# Side-chain swaps in a minibinder against a putative nickel-responsive regulator

The target was a putative nickel-responsive regulator from Candidatus Altarchaeota.

Target sequence: MVKENIVRIGVSLPEKLLVRFDNMISEMGYANRSEAIRDSMREYIMKNEMKEGKGERIGVISIIYDHDVRGVNDMLIDLQHNYHRVIRSSIHTHLDKHNCMEVVIVRGDVKKIREIKNRLTSVIGVKYSDMLLAIPTEY

Starting binder sequence: NREEEKRALIKLSAKLAILAILVGPEKAPEAIRAIKSGDAKRVQKLAKEYEKAYRKQLRERRAQ

Predicted complex (target, then binder):
């Protein structure tokens, strides 16, 4: 059954917080407070579930590396080949003489995605890395 | 500075890429072009547009 039971709750909130929240959600296009609160709760749950390292994720790992560091290109290729089941695609671009950016799209177990991120970050020649995750399943 | 700009670019590029996936596959070419430009301001602008579109899609799906 796709429909869910609705539960009503009461909360006590500082007035200044609620005014700021209401203004923000109006700017964001929410139809009502309940809609915005549900989204906020989903985001909170997702964020904490990602901290616990459980379940499937969709993600993006981005790195900046020096193309001219010996062996860096071969190592990046080998790592991506070794994780081909998790890596869906990548975007490569030259930023300047010493900086290339690669944006790697992944889907799979969150522990495997973190493993990939850590290994990419550890490659000699990689200067910066970042990762964003999302849960593909809706509540 | 250049280092700060690069750090901003990788964060913004990751954000745009994941938003493009969430909004829909038709956004991929535009997102890829912006990421390939290496222009943090262009990437940021597009990410803001996609974030707004995604939130609208979520509201519409939940209203069914």
């Amino acid at each position: 059954m796709v429909k869910e039971n609705i539960v009503r709750i009461g909360v006590s909130l500082p007035e200044k917080l609620l005014v700021r929240f209401d203004n923000m959600i109006s700017e964001m296009g929410y139809a009502n407070r309940s809609e915005a609160i549900r989204d906020s709760m989903r985001e909170y749950i997702m964020k904490n579930e990602m901290k616990e390292g459980k379940g499937e994720r969709i993600g993006v790992i981005s790195i900046i590396y020096d193309h001219d560091v010996r062996g860096v290109n071969d190592m990046l290729i080998d790592l991506q080949h070794n994780y081909h089941r998790v890596i869906r695609s990548s975007i490569h671009t030259h930023l300047d003489k010493h900086n290339c950016m690669e944006v790697v799209i992944v889907r799979g177990d969150v522990k495997k995605i973190r493993e990939i991120k850590n290994r990419l970050t550890s490659v000699i020649g990689v200067k910066y890395s970042d990762m964003l995750l999302a849960i593909p399943t809706e509540y | 500075n250049r280092e700060e700009e690069k750090r901003a670019l990788i964060k913004l590029s990751a954000k745009l890429a994941i938003l493009a996936i969430l909004v829909g596959p038709e956004k991929a070419p535009e997102a890829i072009r912006a990421i390939k430009s290496g222009d943090a301001k262009r990437v940021q602008k597009l990410a803001k547009e996609y974030e707004k579109a995604y939130r609208k899609q979520l509201r519409e799906r939940r209203a069914q």

All structures and effects on binding described here were computed rather than measured, and may be mistaken.

## The first helix and the target's strands

The first mutant carried A17G in the binder's first helix, where alanine had rested against target V60. When this swap was introduced into the starting binder, predicted binding was essentially unchanged, so the start remained the working design. Glycine only grazed V60, while binder K15 gained contact with target L132 and binder K11 lost its salt bridge to target D130. The alanine methyl group apparently contributed little.

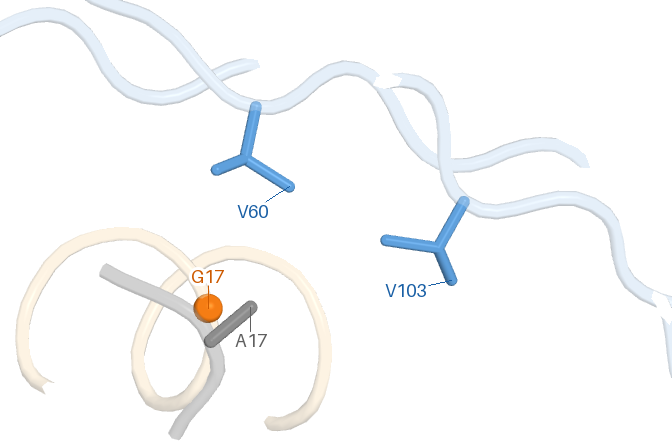
A17G beside target V60 and V103, with the old side chain in gray, the new one in orange and target residues in blue. Dashes in these pictures mark polar contacts in a single prediction; a bond that most other predictions lack is treated as absent in the text.

K11D reversed the charge of the first-helix lysine that paired with target D130. Relative to the working design, this mutant was predicted to bind worse, and lysine stayed. The complex could not be modelled reliably, but a plausible cause was that aspartate put a negative charge beside D130, turning attraction into repulsion.

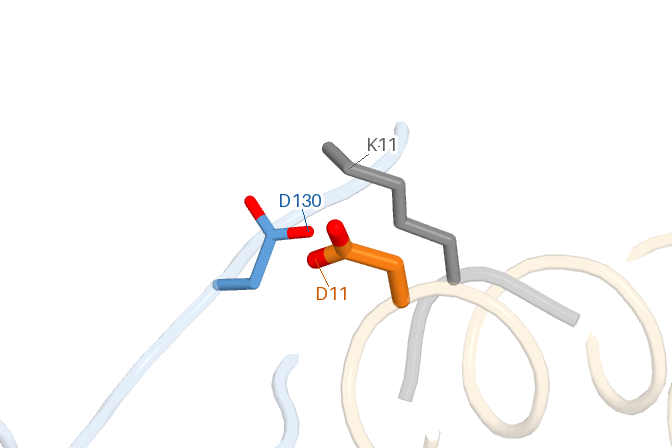
K11D shown with target D130.

I18L changed a first-helix isoleucine that lay against target I58, V60, L132, L133 and A134. Once this swap was made, the binder was expected to grip the target more tightly than the working design did, and I18L was carried forward. Leucine kept V60, L132 and A134 but gave up I58 and L133, so the contacts alone did not explain the gain. Leucine branches farther from the backbone and generally suits a helix better, which may have helped it settle on this hydrophobic patch.

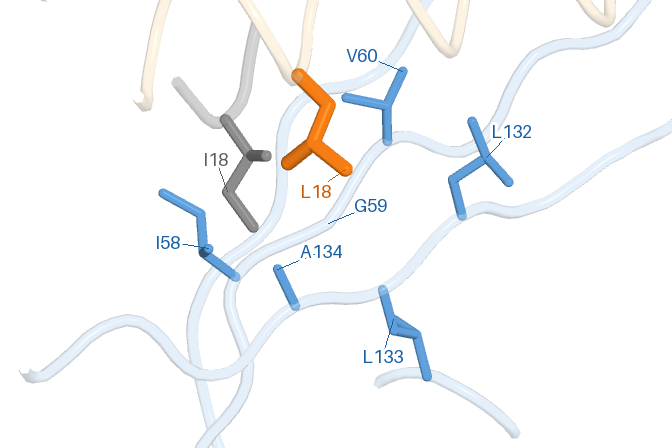
I18L among target I58, V60, L132, L133 and A134.

A17Y put a large aromatic ring where the binder's alanine had met target V60. Against the working design, the A17Y mutant lost heavily on predicted affinity and was set aside. No dependable binding geometry emerged. Since glycine had been tolerated here, the likely problem was space: the helix seemed to run too close to the target's strands to admit tyrosine.

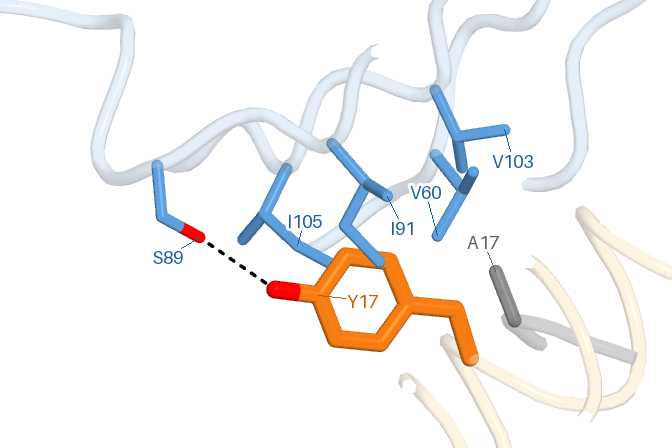
A17Y with target V60, S89, I91, V103 and I105.

## Across the helices and the C-terminal tail

R62W, in the binder's third helix, replaced an arginine that formed a salt bridge with target D39. When it was introduced into the working design, modelled binding stayed much the same, and the swap was not kept. Tryptophan leaned on target R42 and I45 instead. Its broad ring may have made up for the lost charge pair, or this end of the helix may have mattered little.

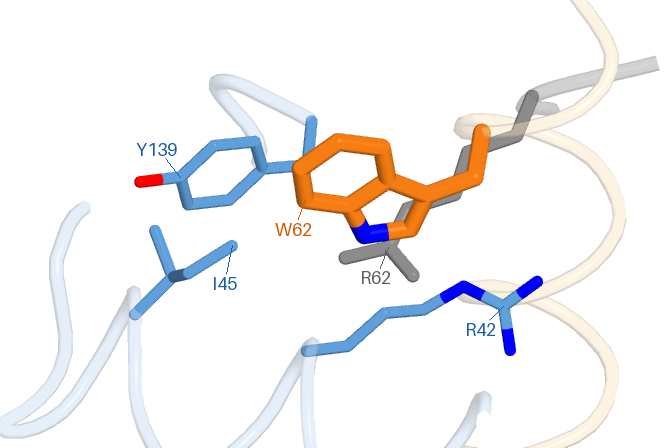
R62W near target R42, I45 and Y139, with the old binder laid onto the new pose.

L18T altered the first-helix leucine that covered target V60, L132 and A134. Relative to the working design, the mutant was predicted to bind far worse, so leucine remained. The binder could not be placed on the target with confidence. Threonine is smaller and more polar than either leucine or isoleucine, and it probably left the patch underfilled while bringing a hydroxyl into oily surroundings.

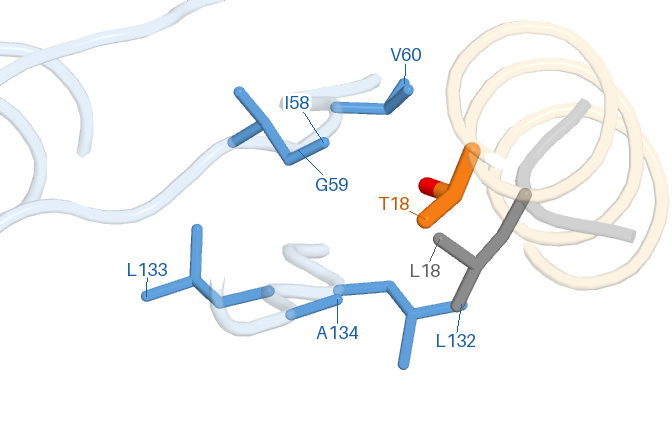
L18T among target I58, V60, L132, L133 and A134.

E49K reversed a charge in the binder's third helix, at a glutamate with no lasting target contact. Once the swap was made, the binder was expected to hold on about as tightly as the working design, which stayed as it was. Lysine found no steady partner either, as would suit a position outside the interface. Binder R2 lost its salt bridge to target D96 at no evident cost.

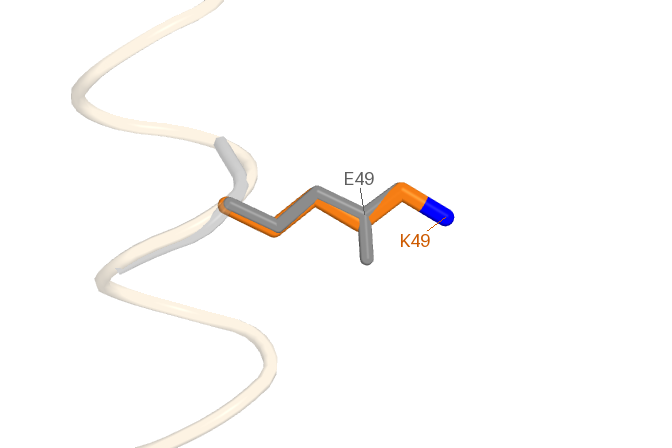
E49K with the old binder laid onto the new pose and no target residue close enough to draw.

I35H changed an isoleucine in the binder's second helix that sat against target I91. Against the working design, this mutant lost by a wide margin on computed affinity and was dropped. Its pose was too uncertain for contacts to be read. Histidine's flat, polar ring needs hydrogen-bond partners when buried, and it was probably a poor substitute in a contact between aliphatic side chains.

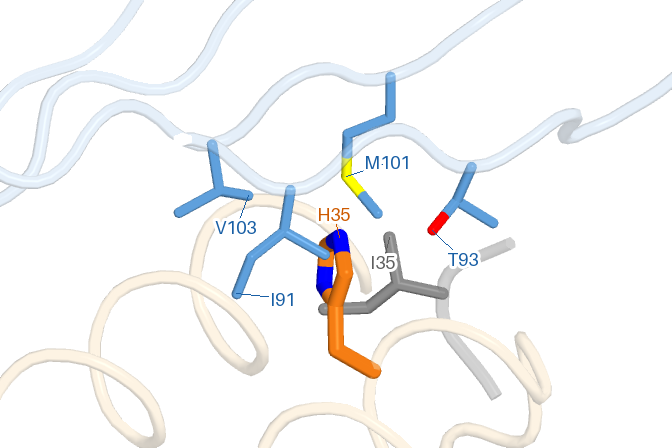
I35H with target I91, T93, M101 and V103.

Q64R replaced the binder's last residue, a loop glutamine that had no stable contact with the target. When Q64R was introduced, predicted binding was left about where it had been, and the working design kept glutamine. Arginine merely brushed target M1. Such a light touch between chain ends, which are often mobile, probably offered little.

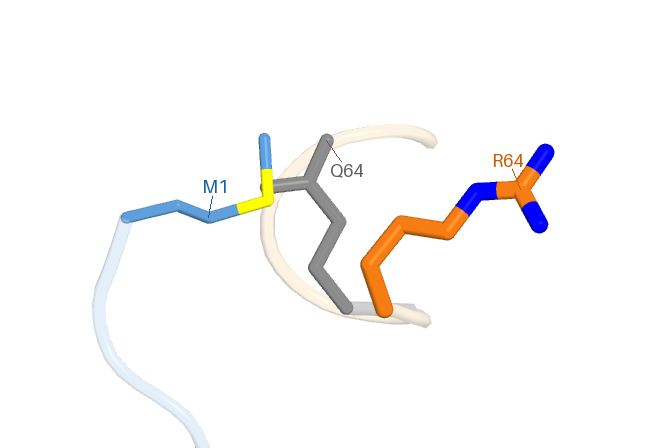
Q64R near target M1, with the old binder laid onto the new pose.

Q64K put lysine in place of the same unengaged glutamine. Relative to the working design, it was predicted to bind about the same and was not adopted. Lysine made no persistent contact, and the salt bridge from binder R2 to target D96 again disappeared. Neither that bridge nor a positive side chain on the tail seemed to count for much.

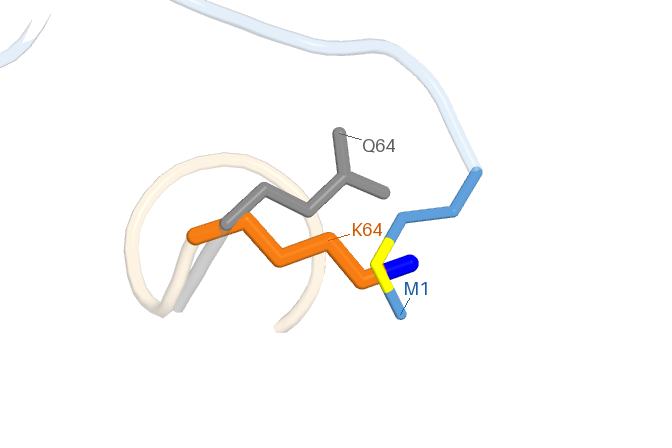
Q64K near target M1, with the old binder laid onto the new pose.

K36S shortened a second-helix lysine that lay along target I91 and T93 and made a backbone hydrogen bond to T93. Once this swap was made, the binder was expected to grip more loosely than the working design, so lysine was retained. Serine only skimmed target I91, H92 and T93. Binder I35 gained a backbone hydrogen bond to T93 and binder L18 reached target I58, while binder K6 lost contact with target Y128. The likely cost was the loss of lysine's long hydrocarbon stem, which had covered this strand.

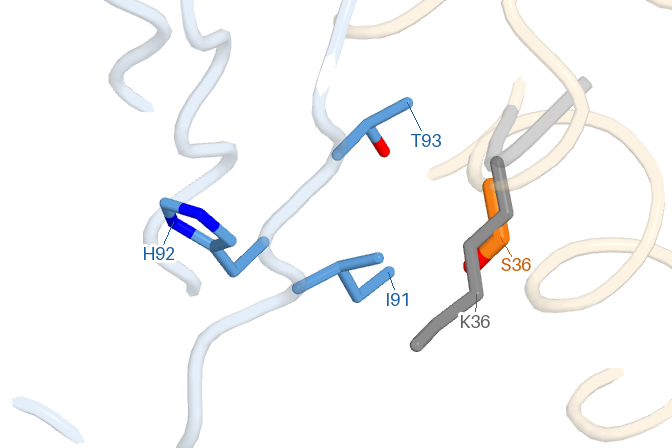
K36S beside target I91, H92 and T93.

## The strands bearing target Y128, S62 and T93

K6L changed a lysine early in the binder's first helix that touched target I64, N99 and Y128. Against the working design, the K6L mutant won by a large margin on predicted affinity, and the swap joined I18L. Leucine met the same target residues. Nearby, binder E3 traded its hydrogen bond to Y128 for a packing contact, and binder I10 settled against target S62. Leucine probably matched the nonpolar surfaces of I64 and Y128 without the penalty of partly burying a charge.

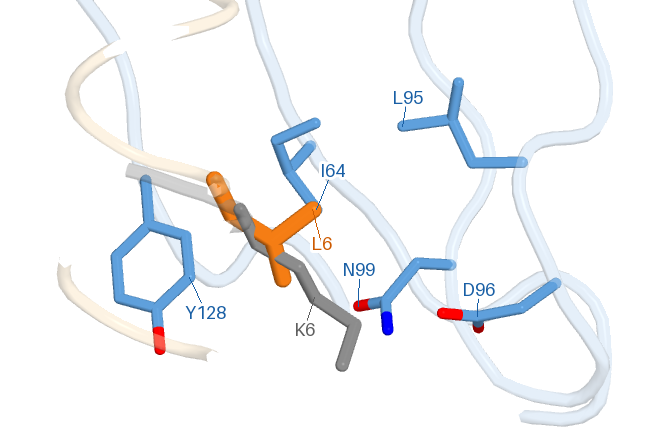
K6L among target I64, L95, D96, N99 and Y128.

A14T enlarged a first-helix alanine that contacted target V60 and L132. When it was introduced into the working design, predicted binding improved, and A14T was carried forward. Threonine kept those contacts, reached target D130 and M131, and hydrogen-bonded to target S62 and D130. Binder I10 gained target I63 but lost target M101 and its backbone hydrogen bond to S62, while binder E3 returned to hydrogen bonding with target Y128. Threonine seemed to suit this mixed site, offering a methyl to the hydrophobic side and a hydroxyl to the polar side.

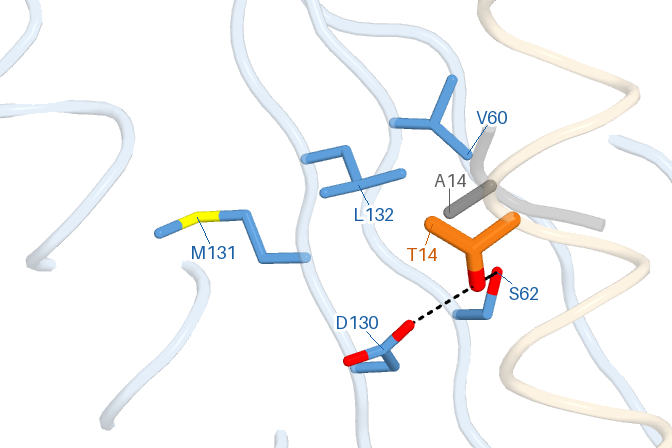
A14T with target V60, S62, D130, M131 and L132.

K36Q replaced the second-helix lysine that stretched over target I91 and T93. Relative to the working design, the mutant was predicted to bind equally well, and lysine stayed. Glutamine preserved those contacts and the backbone hydrogen bond to T93, and added a hydrogen bond to the backbone of target H92. Taken with serine, this suggested that reach mattered more here than positive charge.

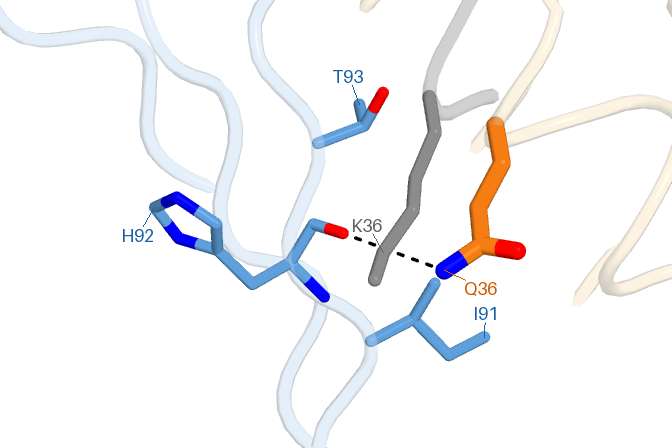
K36Q beside target I91, H92 and T93.

I10M changed a first-helix isoleucine nestled among target S62, I63, I64, Y128, S129 and D130. Once the swap was made, the modelled grip was about as tight as that of the working design, which kept isoleucine. Methionine touched the same residues. Binder L6 exchanged target Y128 for L95, binder E3 leaned on Y128, and binder K15 left target L132. The flexible hydrophobic chain apparently filled the space about as well.

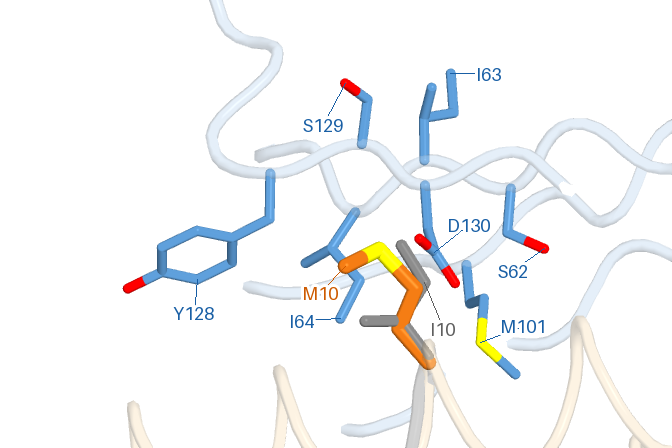
I10M among target S62, I63, I64, Y128, S129 and D130, with the old binder laid onto the new pose.

K11R exchanged a first-helix lysine that by now made only glancing contact with target D130. Against the working design, this mutant tied on predicted affinity and was not taken up. Arginine touched D130 just as lightly, and binder T14 lost its hydrogen bond to that residue. Either positive side chain seemed acceptable, consistent with repulsion having been the trouble with aspartate.

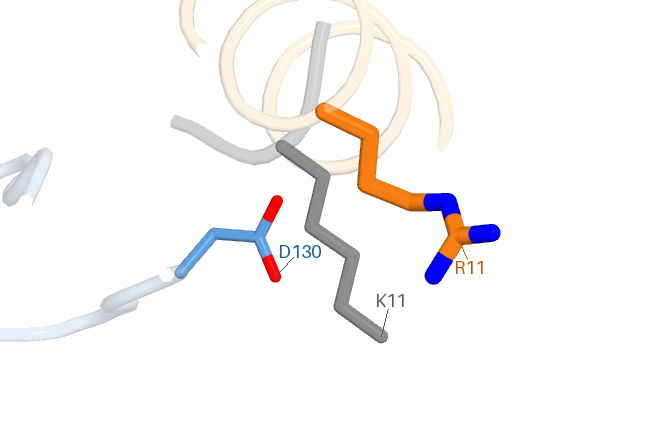
K11R shown with target D130.

E3V replaced a glutamate near the start of the binder's first helix that hydrogen-bonded to target Y128. When it was introduced into the working design, computed binding hardly moved, and glutamate remained. Valine rested against Y128 instead. Tyrosine offers both a hydroxyl and a nonpolar ring, so one modest interaction probably stood in for another.

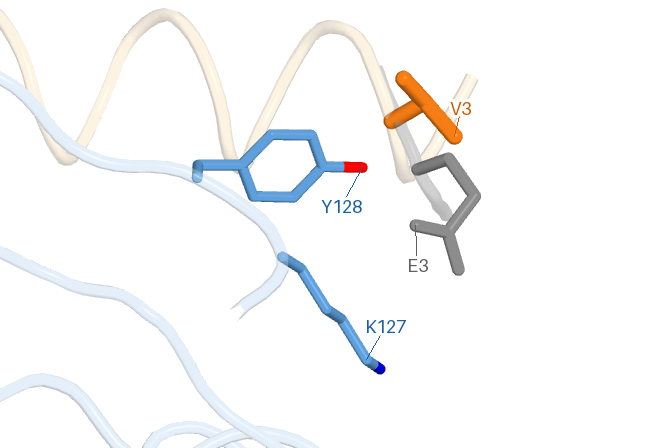
E3V near target K127 and Y128.

I10W put tryptophan in place of the binder isoleucine that spanned target S62 to I64 and Y128 to D130. Relative to the working design, this mutant was predicted to bind far worse and was discarded. Tryptophan hydrogen-bonded to the side chain and backbone of S62 and reached target M101, but no longer met I63. Binder L6 lost target I64 and Y128, and binder L9 lost M101, although binder E3, L6 and T14 gained packing with target Y128, L95 and S62, respectively. The rigid ring probably pried neighbouring side chains from their hydrophobic seats, at a site where the slimmer isoleucine and methionine both fitted.

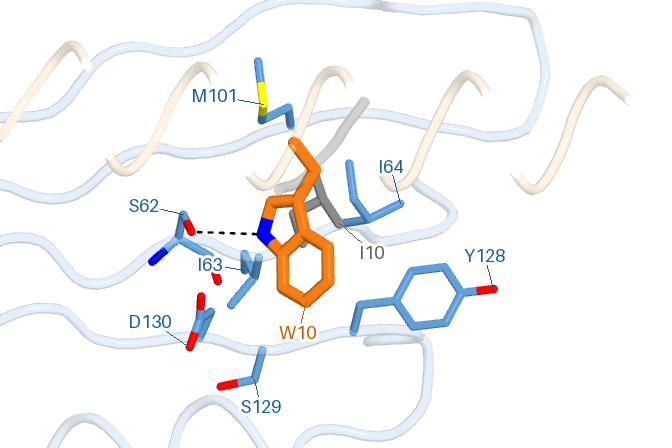
I10W among target S62, I64, M101, Y128, S129 and D130.

## The whole interface

The best design of the series combined I18L, K6L and A14T. It was predicted to bind far better than the start, and its interface was modelled with confidence.

Final binder sequence: NREEELRALIKLSTKLALLAILVGPEKAPEAIRAIKSGDAKRVQKLAKEYEKAYRKQLRERRAQ

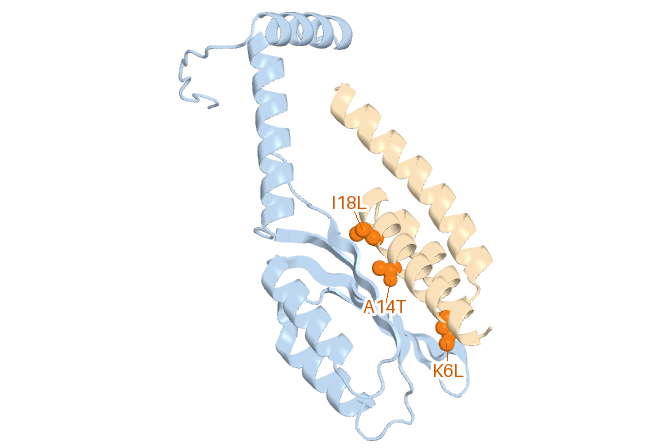
The whole final complex, with the target in pale blue, the binder in pale orange and the side chains that differ from the start as orange spheres.

## What the target's strands want from a binder

The predictions favored a first helix laid closely along the target's strands. They preferred leucine at binder position 6, against target I64 and Y128, and at position 18, against target V60, L132 and A134. Between these, binder position 10 suited isoleucine or methionine, position 14 favored a threonine able to hydrogen-bond with target S62 and D130, and position 17 did best when small.

On the binder's second helix, the predictions favored hydrophobic isoleucine at position 35 and a long side chain, lysine or glutamine, at position 36, together covering target I91 and T93. The swaps at binder positions 3, 49, 62 and 64 made little difference, and the third helix was absent from the final modelled interface.

The changes to avoid, by these predictions, were bulky rings at binder positions 10 and 17, polar replacements at 18 and 35, a short side chain at 36, and a negative charge at 11 facing target D130.